Nanobody mutants against Mycoplasma triosephosphate isomerase

The starting design is a 114-residue nanobody directed at triosephosphate isomerase, a glycolytic enzyme, from Mycoplasma. All structures and effects described here come from modelling, and none has been checked by experiment.

Target sequence: MASGKRIIGNLKMNFMRHELNYYFLELKKKFQNETPEHSLGLAVPYIYLEKTAEQLESAIQLLAQDVHHLEKGAYTSSISAPQLSSINVRSTLIGHSECRALGQTAEIISEKVRIAILNGFNVVYCCGKSPLTEIKKELFFINSANLDKLSIAFEPLSAIGSGSAMPPELVEKQLEEIKSLVMEMWGEPGRKVPLLYGGSVSKTNYKSFLALSTCDGILVGSASLNIDSLWEMAMNR

Starting nanobody: QVQLQESGGGLVQAGGSLRLSCAASGSISDFFSAGWYRQAPGKQREFVAISSRRNIKYAGSVKGRFTISRDNAKNTVYLQMNSLEPEDTAVYYCNVNTNWFLYWGQGTQVTVSA

Modelled complex:
Amino acid sequence: MASGKRIIGNLKMNFMRHELNYYFLELKKKFQNETPEHSLGLAVPYIYLEKTAEQLESAIQLLAQDVHHLEKGAYTSSISAPQLSSINVRSTLIGHSECRALGQTAEIISEKVRIAILNGFNVVYCCGKSPLTEIKKELFFINSANLDKLSIAFEPLSAIGSGSAMPPELVEKQLEEIKSLVMEMWGEPGRKVPLLYGGSVSKTNYKSFLALSTCDGILVGSASLNIDSLWEMAMNR
Amino acid sequence: QVQLQESGGGLVQAGGSLRLSCAASGSISDFFSAGWYRQAPGKQREFVAISSRRNIKYAGSVKGRFTISRDNAKNTVYLQMNSLEPEDTAVYYCNVNTNWFLYWGQGTQVTVSA
């Protein structure tokens, strides 16, 4: 049985190099003094991933924030799964609402997930506008044998960046619907797919979400930029 | 689901050695990290050693005396403890961080007598 749940801090497009170095040094100090109850991951901008893989506290999972749907080629500005693997990064977010808002279609999201899983990546798949429709359309192709590489983060658009998280009882209902859907799609292996909530999660409300039996973790945006807030959530204070 | 079972604890005289084992159940073939922690009576749980995909680290108080290792074929993590001191007396817990979850074992008692 899991002893703690999953907390993923999504740094988004934040930090200059020196600010990020300070952030990691302070996290390292926290780990020297205490042991968190929950597991931590950080999704870090592409330009910092290689250095972060060398410097980040050993217990923290490192994720990319996106990945290209092809493995190589004439795709200037893009980063592929094999490139990320070459710097020991084998986890990524896919389908974040901010990526979708920049024009990533359901077909592109589906292919990103396919390619990432084929390359041995662990995928945090994000949905939120119409989560059941998005999941059906974008994930139906996944072989049940590869579901151990998948988790699903539900981030309702109304909650992202708003300062107002979805009420926990509504989150529970939505996560139950997602769980029913993945069980319909994949049977019992689908029941094991981790479900996360995101959207205006902070040190003041995170416990309400982690108390839900259907919620396996949280995806934290702006609150993760504050080291003390992130640490308080990891400690389950 | 991963279940962890620690073993190898017991009573030992100062200067002696013990080897702790942490056997993982289930079908997980890849650990992101595996670690050992300990808790003495009345104290908070403290870090002892960790083996991650990126590196291996030890608490200063055990460096040079303790060695963490893995046997991936047996899905087992070990802690070799040498030159034991009474201050090493504690319940020792292993944990395993998979890509999605953190799992803790139930602990094994280590008692070092003077």
């Amino acid at each position: 049985m899991a002893s703690g749940k999953r907390i993923i801090g999504n740094l988004k497009m934040n930090f200059m190099r020196h600010e990020l170095n300070y952030y990691f040094l302070e996290l390292k100090k926290k780990f020297q003094n205490e042991t968190p109850e929950h597991s931590l991951g950080l999704a870090v901008p592409y330009i910092y991933l290689e250095k972060t893989a060398e410097q980040l506290e050993s217990a923290i999972q490192l994720l990319a924030q996106d990945v290209h749907h092809l493995e190589k080629g004439a795709y200037t500005s893009s980063i592929s799964a094999p490139q990320l693997s070459s710097i020991n990064v084998r986890s990524t977010l896919i389908g974040h609402s901010e990526c979708r808002a920049l024009g990533q279609t359901a077909e592109i999201i589906s292919e990103k997930v396919r390619i990432a899983i084929l390359n041995g990546f662990n995928v945090v798949y994000c949905c939120g506008k119409s989560p059941l429709t998005e999941i059906k359309k974008e994930l139906f192709f996944i072989n049940s044998a590869n579901l151990d590489k998948l988790s699903i983060a539900f981030e309702p658009l109304s909650a992202i960046g708003s300062g107002s998280a979805m009420p926990p009882e509504l989150v529970e209902k939505q996560l139950e619907e997602i769980k029913s859907l993945v069980m319909e799609m994949w049977g019992e292996p689908g029941r094991k797919v981790p479900l996360l909530y995101g959207g205006s999660v902070s040190k003041t409300n995170y416990k309400s979400f982690l108390a839900l039996s259907t919620c396996d973790g949280i995806l934290v945006g702006s609150a993760s930029l504050n080291i003390d807030s992130l640490w308080e959530m990891a400690m389950n204070r | 689901q991963v279940q962890l079972q620690e073993s190898g604890g017991g009573l030992v005289q100062a200067g002696g050695s013990l080897r702790l084992s942490c056997a993982a159940s289930g079908s997980i073939s890849d650990f992101f990290s595996a670690g050992w922690y300990r808790q003495a009576p009345g104290k908070q749980r403290e870090f002892v050693a960790i083996s991650s995909r990126r590196n291996i680290k030890y608490a200063g108080s055990v460096k040079g005396r303790f060695t963490i290792s893995r046997d991936n074929a047996k899905n087992t993590v070990y802690l070799q403890m040498n030159s034991l001191e009474p201050e090493d007396t504690a319940v020792y817990y292993c944990n395993v961080n998979t890509n999605w979850f953190l799992y803790w074992g139930q602990g094994t008692q280590v008692t070092v007598s003077a």

Numbering runs sequentially along each chain, without an antibody scheme. The nanobody's CDR3 lies across the target's N-terminal segment and neighbouring strands, with Asn99 hydrogen bonded to target Asn122 and Phe101 against target Pro194 and Asp216. CDR2 covers the target's helix end and loop from Ala53 to Ile60, where the nanobody's Arg54 hydrogen bonds to the backbone. Phe32 of CDR1 rests beside it, on target residues 59 to 61.

1. Asp30→Asn leaves predicted affinity essentially unchanged. This CDR1 aspartate has no consistent partner, and the asparagine only grazes target Asp148. Removing a negative charge near that carboxylate seems to achieve little alone, and the starting design remains the current lead.

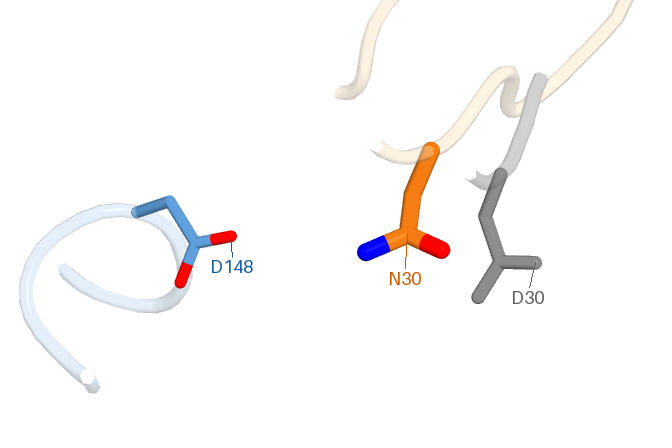
Asp30→Asn beside target Asp148, with the old side chain in gray, the new one in orange and target residues in blue. These views use one predicted model apiece and draw its polar contacts as dashes; the text follows the consensus of the predictions, so the two can differ.

2. Phe32→Leu/Lys57→Arg/Phe101→Tyr is predicted to bind much worse and is dropped. Both phenylalanines make interface contacts in the current lead, while Lys57 in CDR2 sits near target Lys28, a like-charge pairing that arginine would preserve. The mutant cannot be placed reliably on the target, so the responsible mutation is unclear.

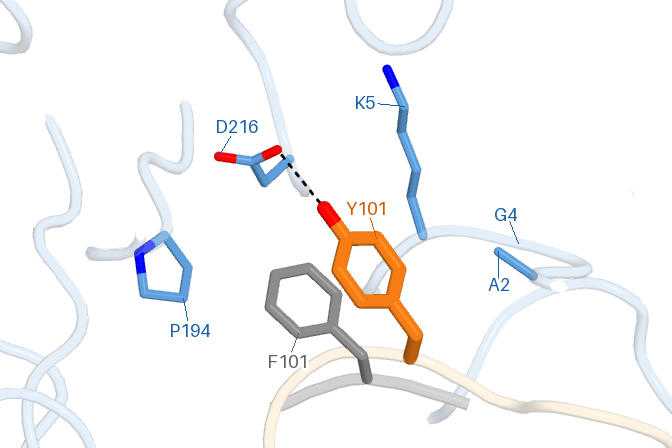
Phe101→Tyr with target Lys5, Pro194 and Asp216.

3. Asp30→Asn/Arg53→Ile/Leu102→Lys is expected to enhance affinity and becomes the current lead. Asn30 now hydrogen bonds to target Asp148. Ile53 in CDR2 replaces an unengaged arginine and brushes target Asn88. In CDR3, Leu102 made backbone hydrogen bonds with target Ser3 and Gly4, whereas Lys102 bonds to the backbone of target Pro36 and lies against Ser39. Lysine's long, amine-tipped chain plausibly suits this loop's carbonyls. Since Asp30→Asn alone was neutral, the gain probably needs at least one of the other mutations.

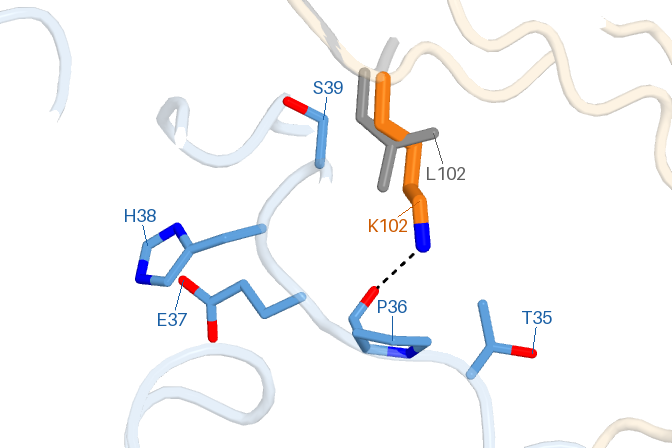
Leu102→Lys beside the target stretch from Thr35 to Ser39.

4. With Asn30→Leu/Ile53→Leu/Asn99→Thr, predicted affinity falls sharply, and the mutant is set aside. Leucine cannot reproduce the Asn30 side-chain bond to target Asp148, and threonine is shorter than Asn99, which bonds to target Gln61 and Asn122. Position 53 had little contact to lose. No dependable binding mode emerges to separate these effects.

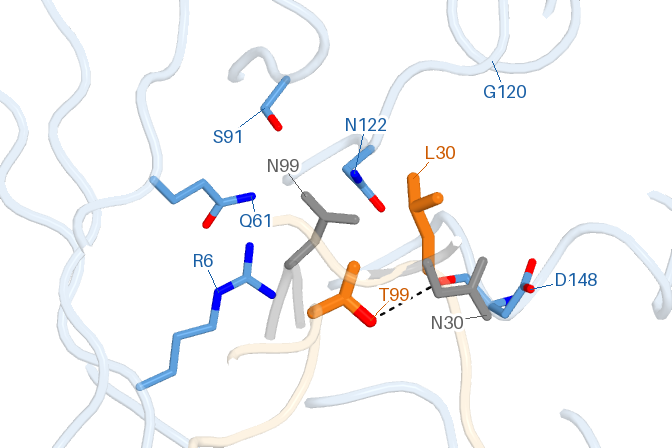
Asn99→Thr and Asn30→Leu with target Arg6, Gln61, Asn122 and Asp148.

5. Asn99→Asp is predicted to bind far worse, has no well-defined placement and is not kept. Aspartate is nearly the same size as asparagine, but it is charged and its side chain cannot donate a hydrogen bond. The site by target Gln61 and Asn122 therefore appears to need a neutral amide as well as a close fit.

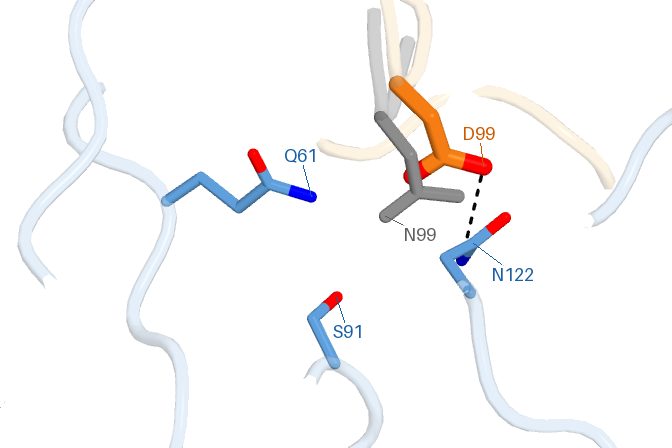
Asn99→Asp with target Gln61, Ser91 and Asn122.

6. Ile50→Val/Phe101→Tyr/Lys102→Gln is expected to reduce affinity greatly, so the current lead stands. Valine shortens the CDR2 side chain covering target Ser58 and Ala59, tyrosine adds a hydroxyl to the ring by target Pro194, and glutamine removes the charge near target Pro36. The modelled complex is too uncertain to show which matters.

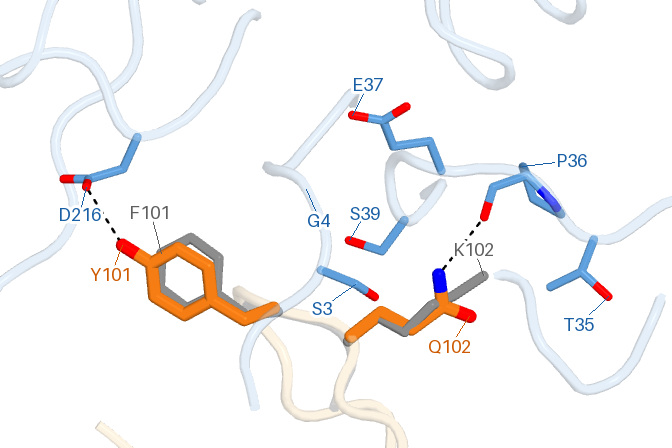
Lys102→Gln and Phe101→Tyr with target Gly4, Pro36, Ser39 and Asp216.

7. Predicted affinity increases with Phe101→Arg, which is carried forward. The phenylalanine lay against target Lys5, Pro194 and Asp216. Arginine gives up the proline contact and forms a salt bridge with Asp216, though it also brings positive charge near Lys5. Elsewhere, Asn99 trades its backbone bond to target Gln61 for a bond to the backbone of target Asp148, and Arg54 reaches target Leu62. The benefit could come from the salt bridge or from this wider resettling once the ring is gone.

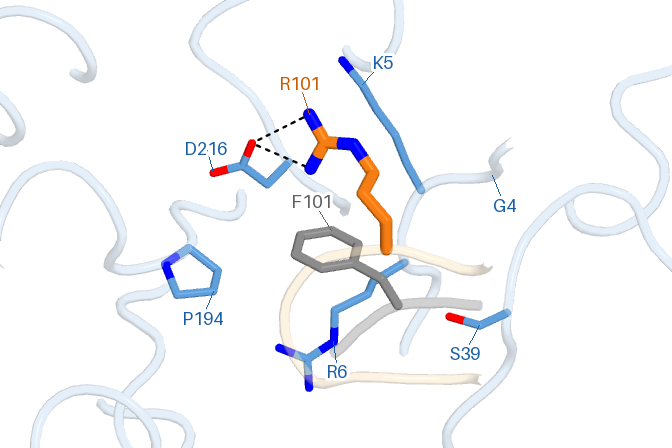
Phe101→Arg with target Lys5, Arg6, Pro194 and Asp216.

8. Phe32→Met/Arg54→Ser/Lys102→Leu is predicted to bind much worse and is discarded. Serine is too short to reproduce the bonds from Arg54 to the backbone of target Ala53, Leu56, Glu57 and Ile60. Leucine lacks the amine of Lys102, and methionine replaces the ring against target Gln61. Any of these could contribute, and the model settles on no clear arrangement.

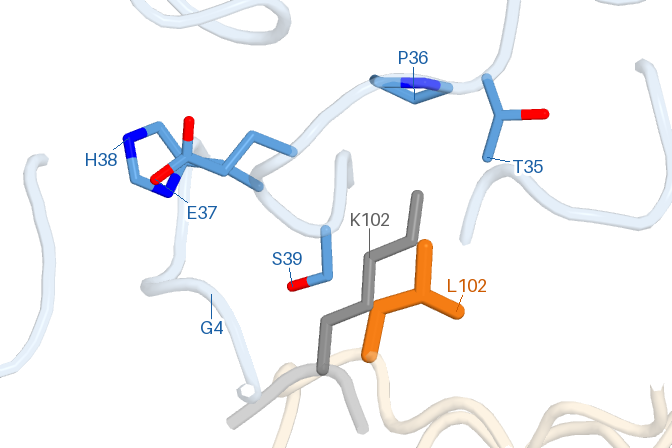
Lys102→Leu with target Gly4, Pro36, His38 and Ser39.

9. For Asn99→Gln/Arg101→Phe/Lys102→Leu, predicted affinity decreases steeply, and the current lead is retained. Gln99 keeps the backbone bond to target Arg6 and still touches target Asn122, but no longer hydrogen bonds to it or to the Asp148 backbone. This suggests that the amide needs the right reach. Phe101 forfeits the salt bridge to target Asp216, and Leu102 keeps a backbone bond to target Gly4 but loses the one to Pro36. Polar contacts thus disappear at each mutated site.

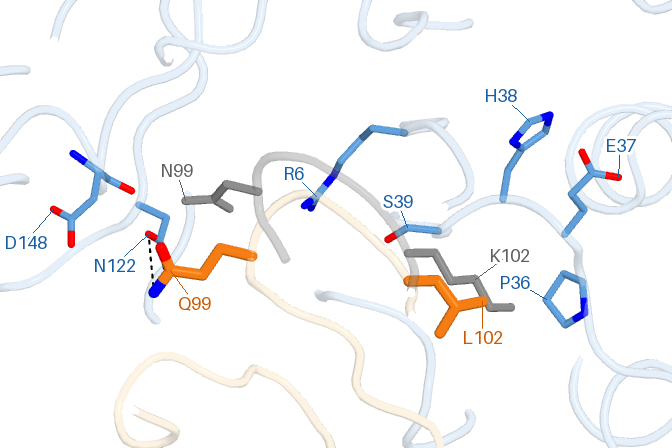
Lys102→Leu and Asn99→Gln with target Arg6, Pro36, Asn122 and Asp148.

10. Arg54→His/Arg101→Pro/Lys102→Asn is expected to reduce affinity severely and goes no further. Long basic side chains that engage the target's backbone or its Asp216 all give way to shorter ones, and proline also constrains the CDR3 backbone. Without a credible docked structure, these remain possible causes only.

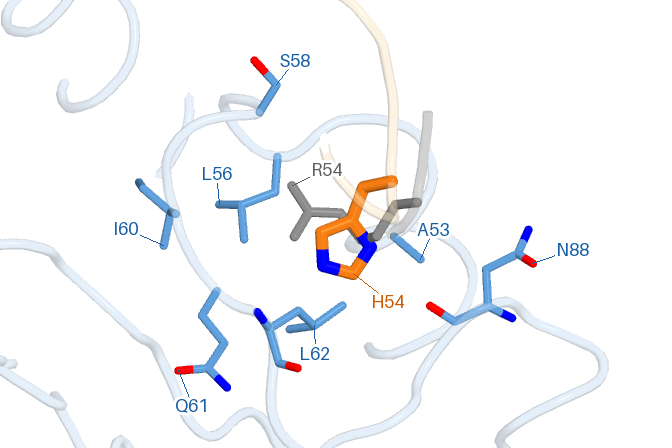
Arg54→His with target Ala53, Leu56, Ile60 and Leu62.

11. Asn55→Thr/Asn99→His/Lys102→Asn is predicted to bind far worse and is not adopted. Asn55 in CDR2 normally hydrogen bonds to target Ser58. Histidine puts a bulkier ring into the site by target Asn122, and Asn102 may fall short of target Pro36. The mutant's position is unresolved, so the new contacts cannot be judged.

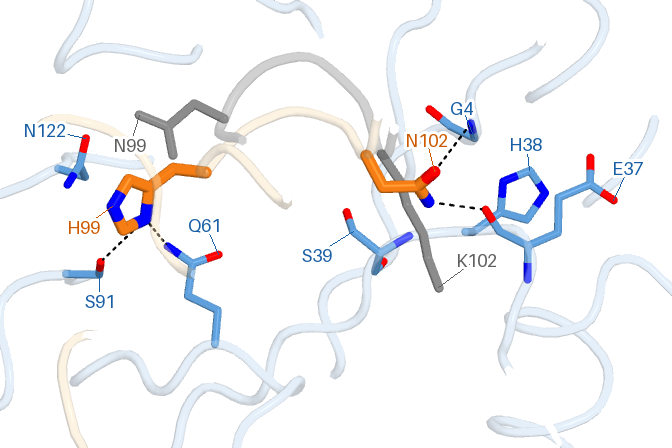
Lys102→Asn and Asn99→His with target His38, Ser39, Gln61 and Asn122.

12. Ser52→Gly/Asn99→Ile/Lys102→Gln brings a large decrease in predicted affinity, leaving the current lead in place. Glycine removes a small CDR2 contact with target Ser58, isoleucine offers target Asn122 no side-chain hydrogen bond, and position 102 loses its charge. No trustworthy complex forms in the model. Losing Asn99 could be enough, although this mutant does not isolate it.

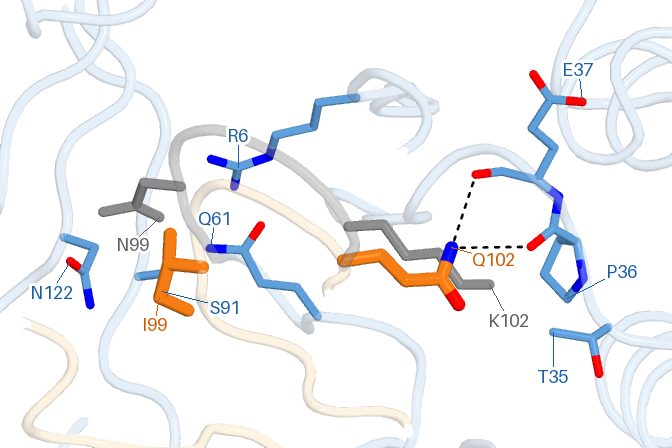
Lys102→Gln and Asn99→Ile with target Arg6, Pro36, Gln61 and Asn122.

13. Ile50→Leu/Asn97→Asp/Tyr103→Phe is predicted to bind worse and is left behind. Leu50 covers target Ser58 and Ala59 as isoleucine did. Asp97 in CDR3 goes from simple contact with target Ser39 to a hydrogen bond, and adds a salt bridge to target Arg6. However, Phe103 loses the tyrosine's contact with target Ser3, and Asn99 loses its bond to the target Asp148 backbone. The contacts give no clear explanation, but a new salt bridge evidently does not ensure a gain.

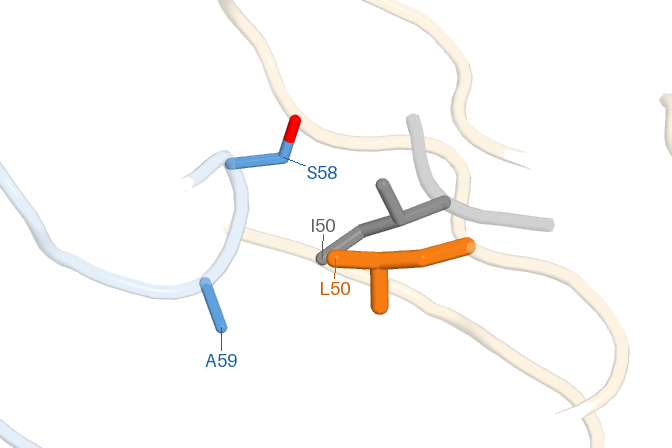
Ile50→Leu with target Ser58 and Ala59.

14. Ala34→Val/Asn55→Asp/Arg101→Gly is expected to enhance affinity substantially and takes over as the current lead. Position 34 in CDR1 has no steady target contact before or after, and Asp55 preserves the hydrogen bond to target Ser58. Gly101 gives up both the salt bridge to target Asp216 and the like-charge pairing with Lys5, and only skims the surface. Meanwhile, Asn30 gains a backbone bond to target Asn122, and framework Tyr37 and Tyr93 meet target Thr35 and Met1. Glycine may let the nanobody seat better, but no single mutation can be credited.

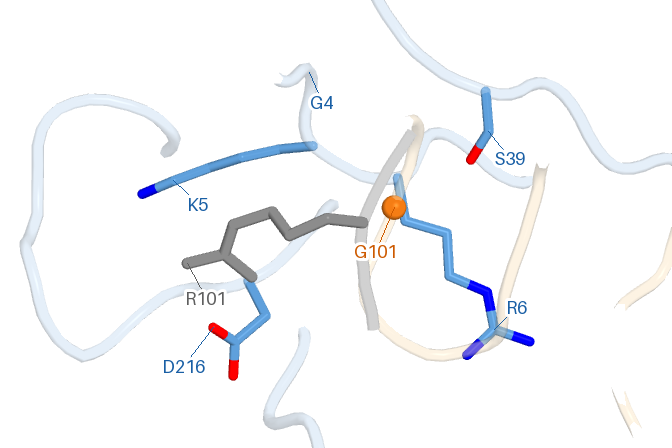
Arg101→Gly with target Gly4, Lys5, Arg6, Ser39 and Asp216.

15. Arg54→Tyr is expected to reduce affinity and is not retained. Tyrosine still touches target Ala53 and Leu62 and bonds to the Leu62 backbone, but the bonds to target Ala53, Leu56, Glu57 and Ile60 vanish. Asn30 also loses its bond to target Asn122. A single hydroxyl is probably a poor substitute for a guanidinium group, which can donate to several carbonyls at a helix end.

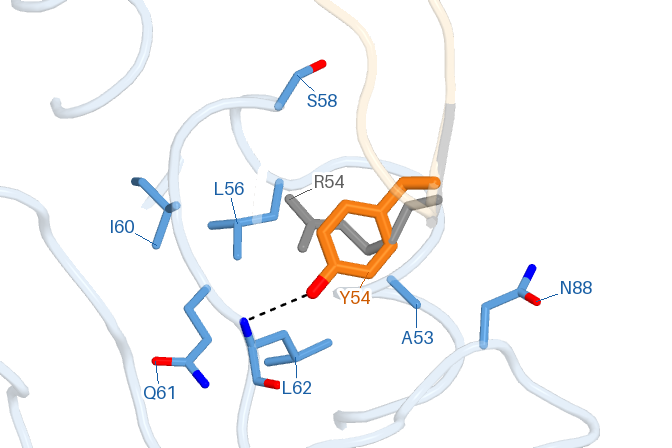
Arg54→Tyr with target Ala53, Leu56, Ile60 and Leu62.

16. Predicted affinity decreases markedly for Ile50→Tyr/Ser52→Ala/Tyr103→Leu, and the current lead is unchanged. Tyr50 keeps contact with target Ala59 but not Ser58, which Ala52 now touches more than serine did. Leu103 scarcely reaches target Ser3. Lys57 gains a salt bridge to target Glu57, yet Lys102 loses its bond to target Pro36 and Asn30 its bond to target Asn122. These distant changes suggest that the whole nanobody shifts.

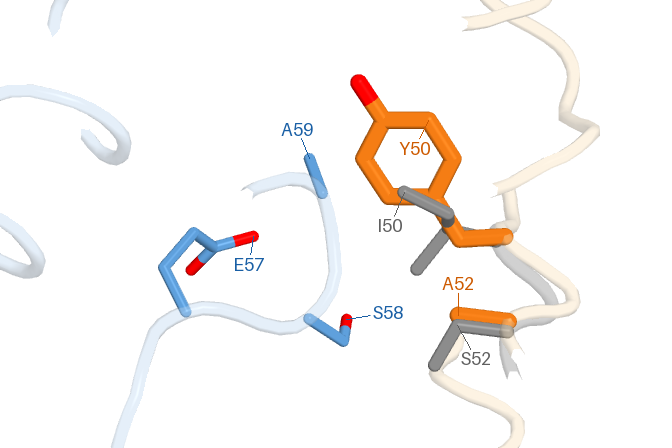
Ile50→Tyr and Ser52→Ala with target Glu57, Ser58 and Ala59.

The best design overall is mutant 14, which carries Asp30→Asn/Ala34→Val/Arg53→Ile/Asn55→Asp/Arg101→Gly/Leu102→Lys. It is predicted to bind far better than the starting design, with a confidently modelled interface.

Final nanobody: QVQLQESGGGLVQAGGSLRLSCAASGSISNFFSVGWYRQAPGKQREFVAISSIRDIKYAGSVKGRFTISRDNAKNTVYLQMNSLEPEDTAVYYCNVNTNWGKYWGQGTQVTVSA

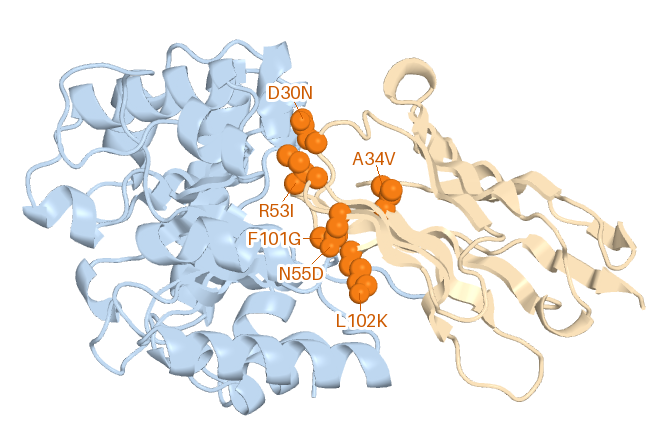
The final complex, with the target in pale blue, the nanobody in pale orange and side chains that differ from the start as orange spheres.

The predictions favor a binder that satisfies this target's exposed backbone and polar groups. Single mutants support two positions most directly: Asn99, a short neutral amide by target Arg6, Asn122 and Asp148, and Arg54, a long hydrogen-bond donor for the backbone from target Ala53 to Ile60. Evidence from combined mutations also favors Lys102 by target Pro36, Asn30 by target Asp148 and a hydrogen-bonding residue at 55 by target Ser58. Around these, Phe32, Ile50, Trp100 and Tyr103 supply close contact, though none is tested alone. At 101, arginine is preferred to phenylalanine and the best design has glycine, so neither a ring nor a salt bridge appears necessary. The predictions argue against replacing Asn99, even conservatively, against shorter or aromatic residues at 54, and against accepting new salt bridges at the cost of existing bonds to the target's backbone.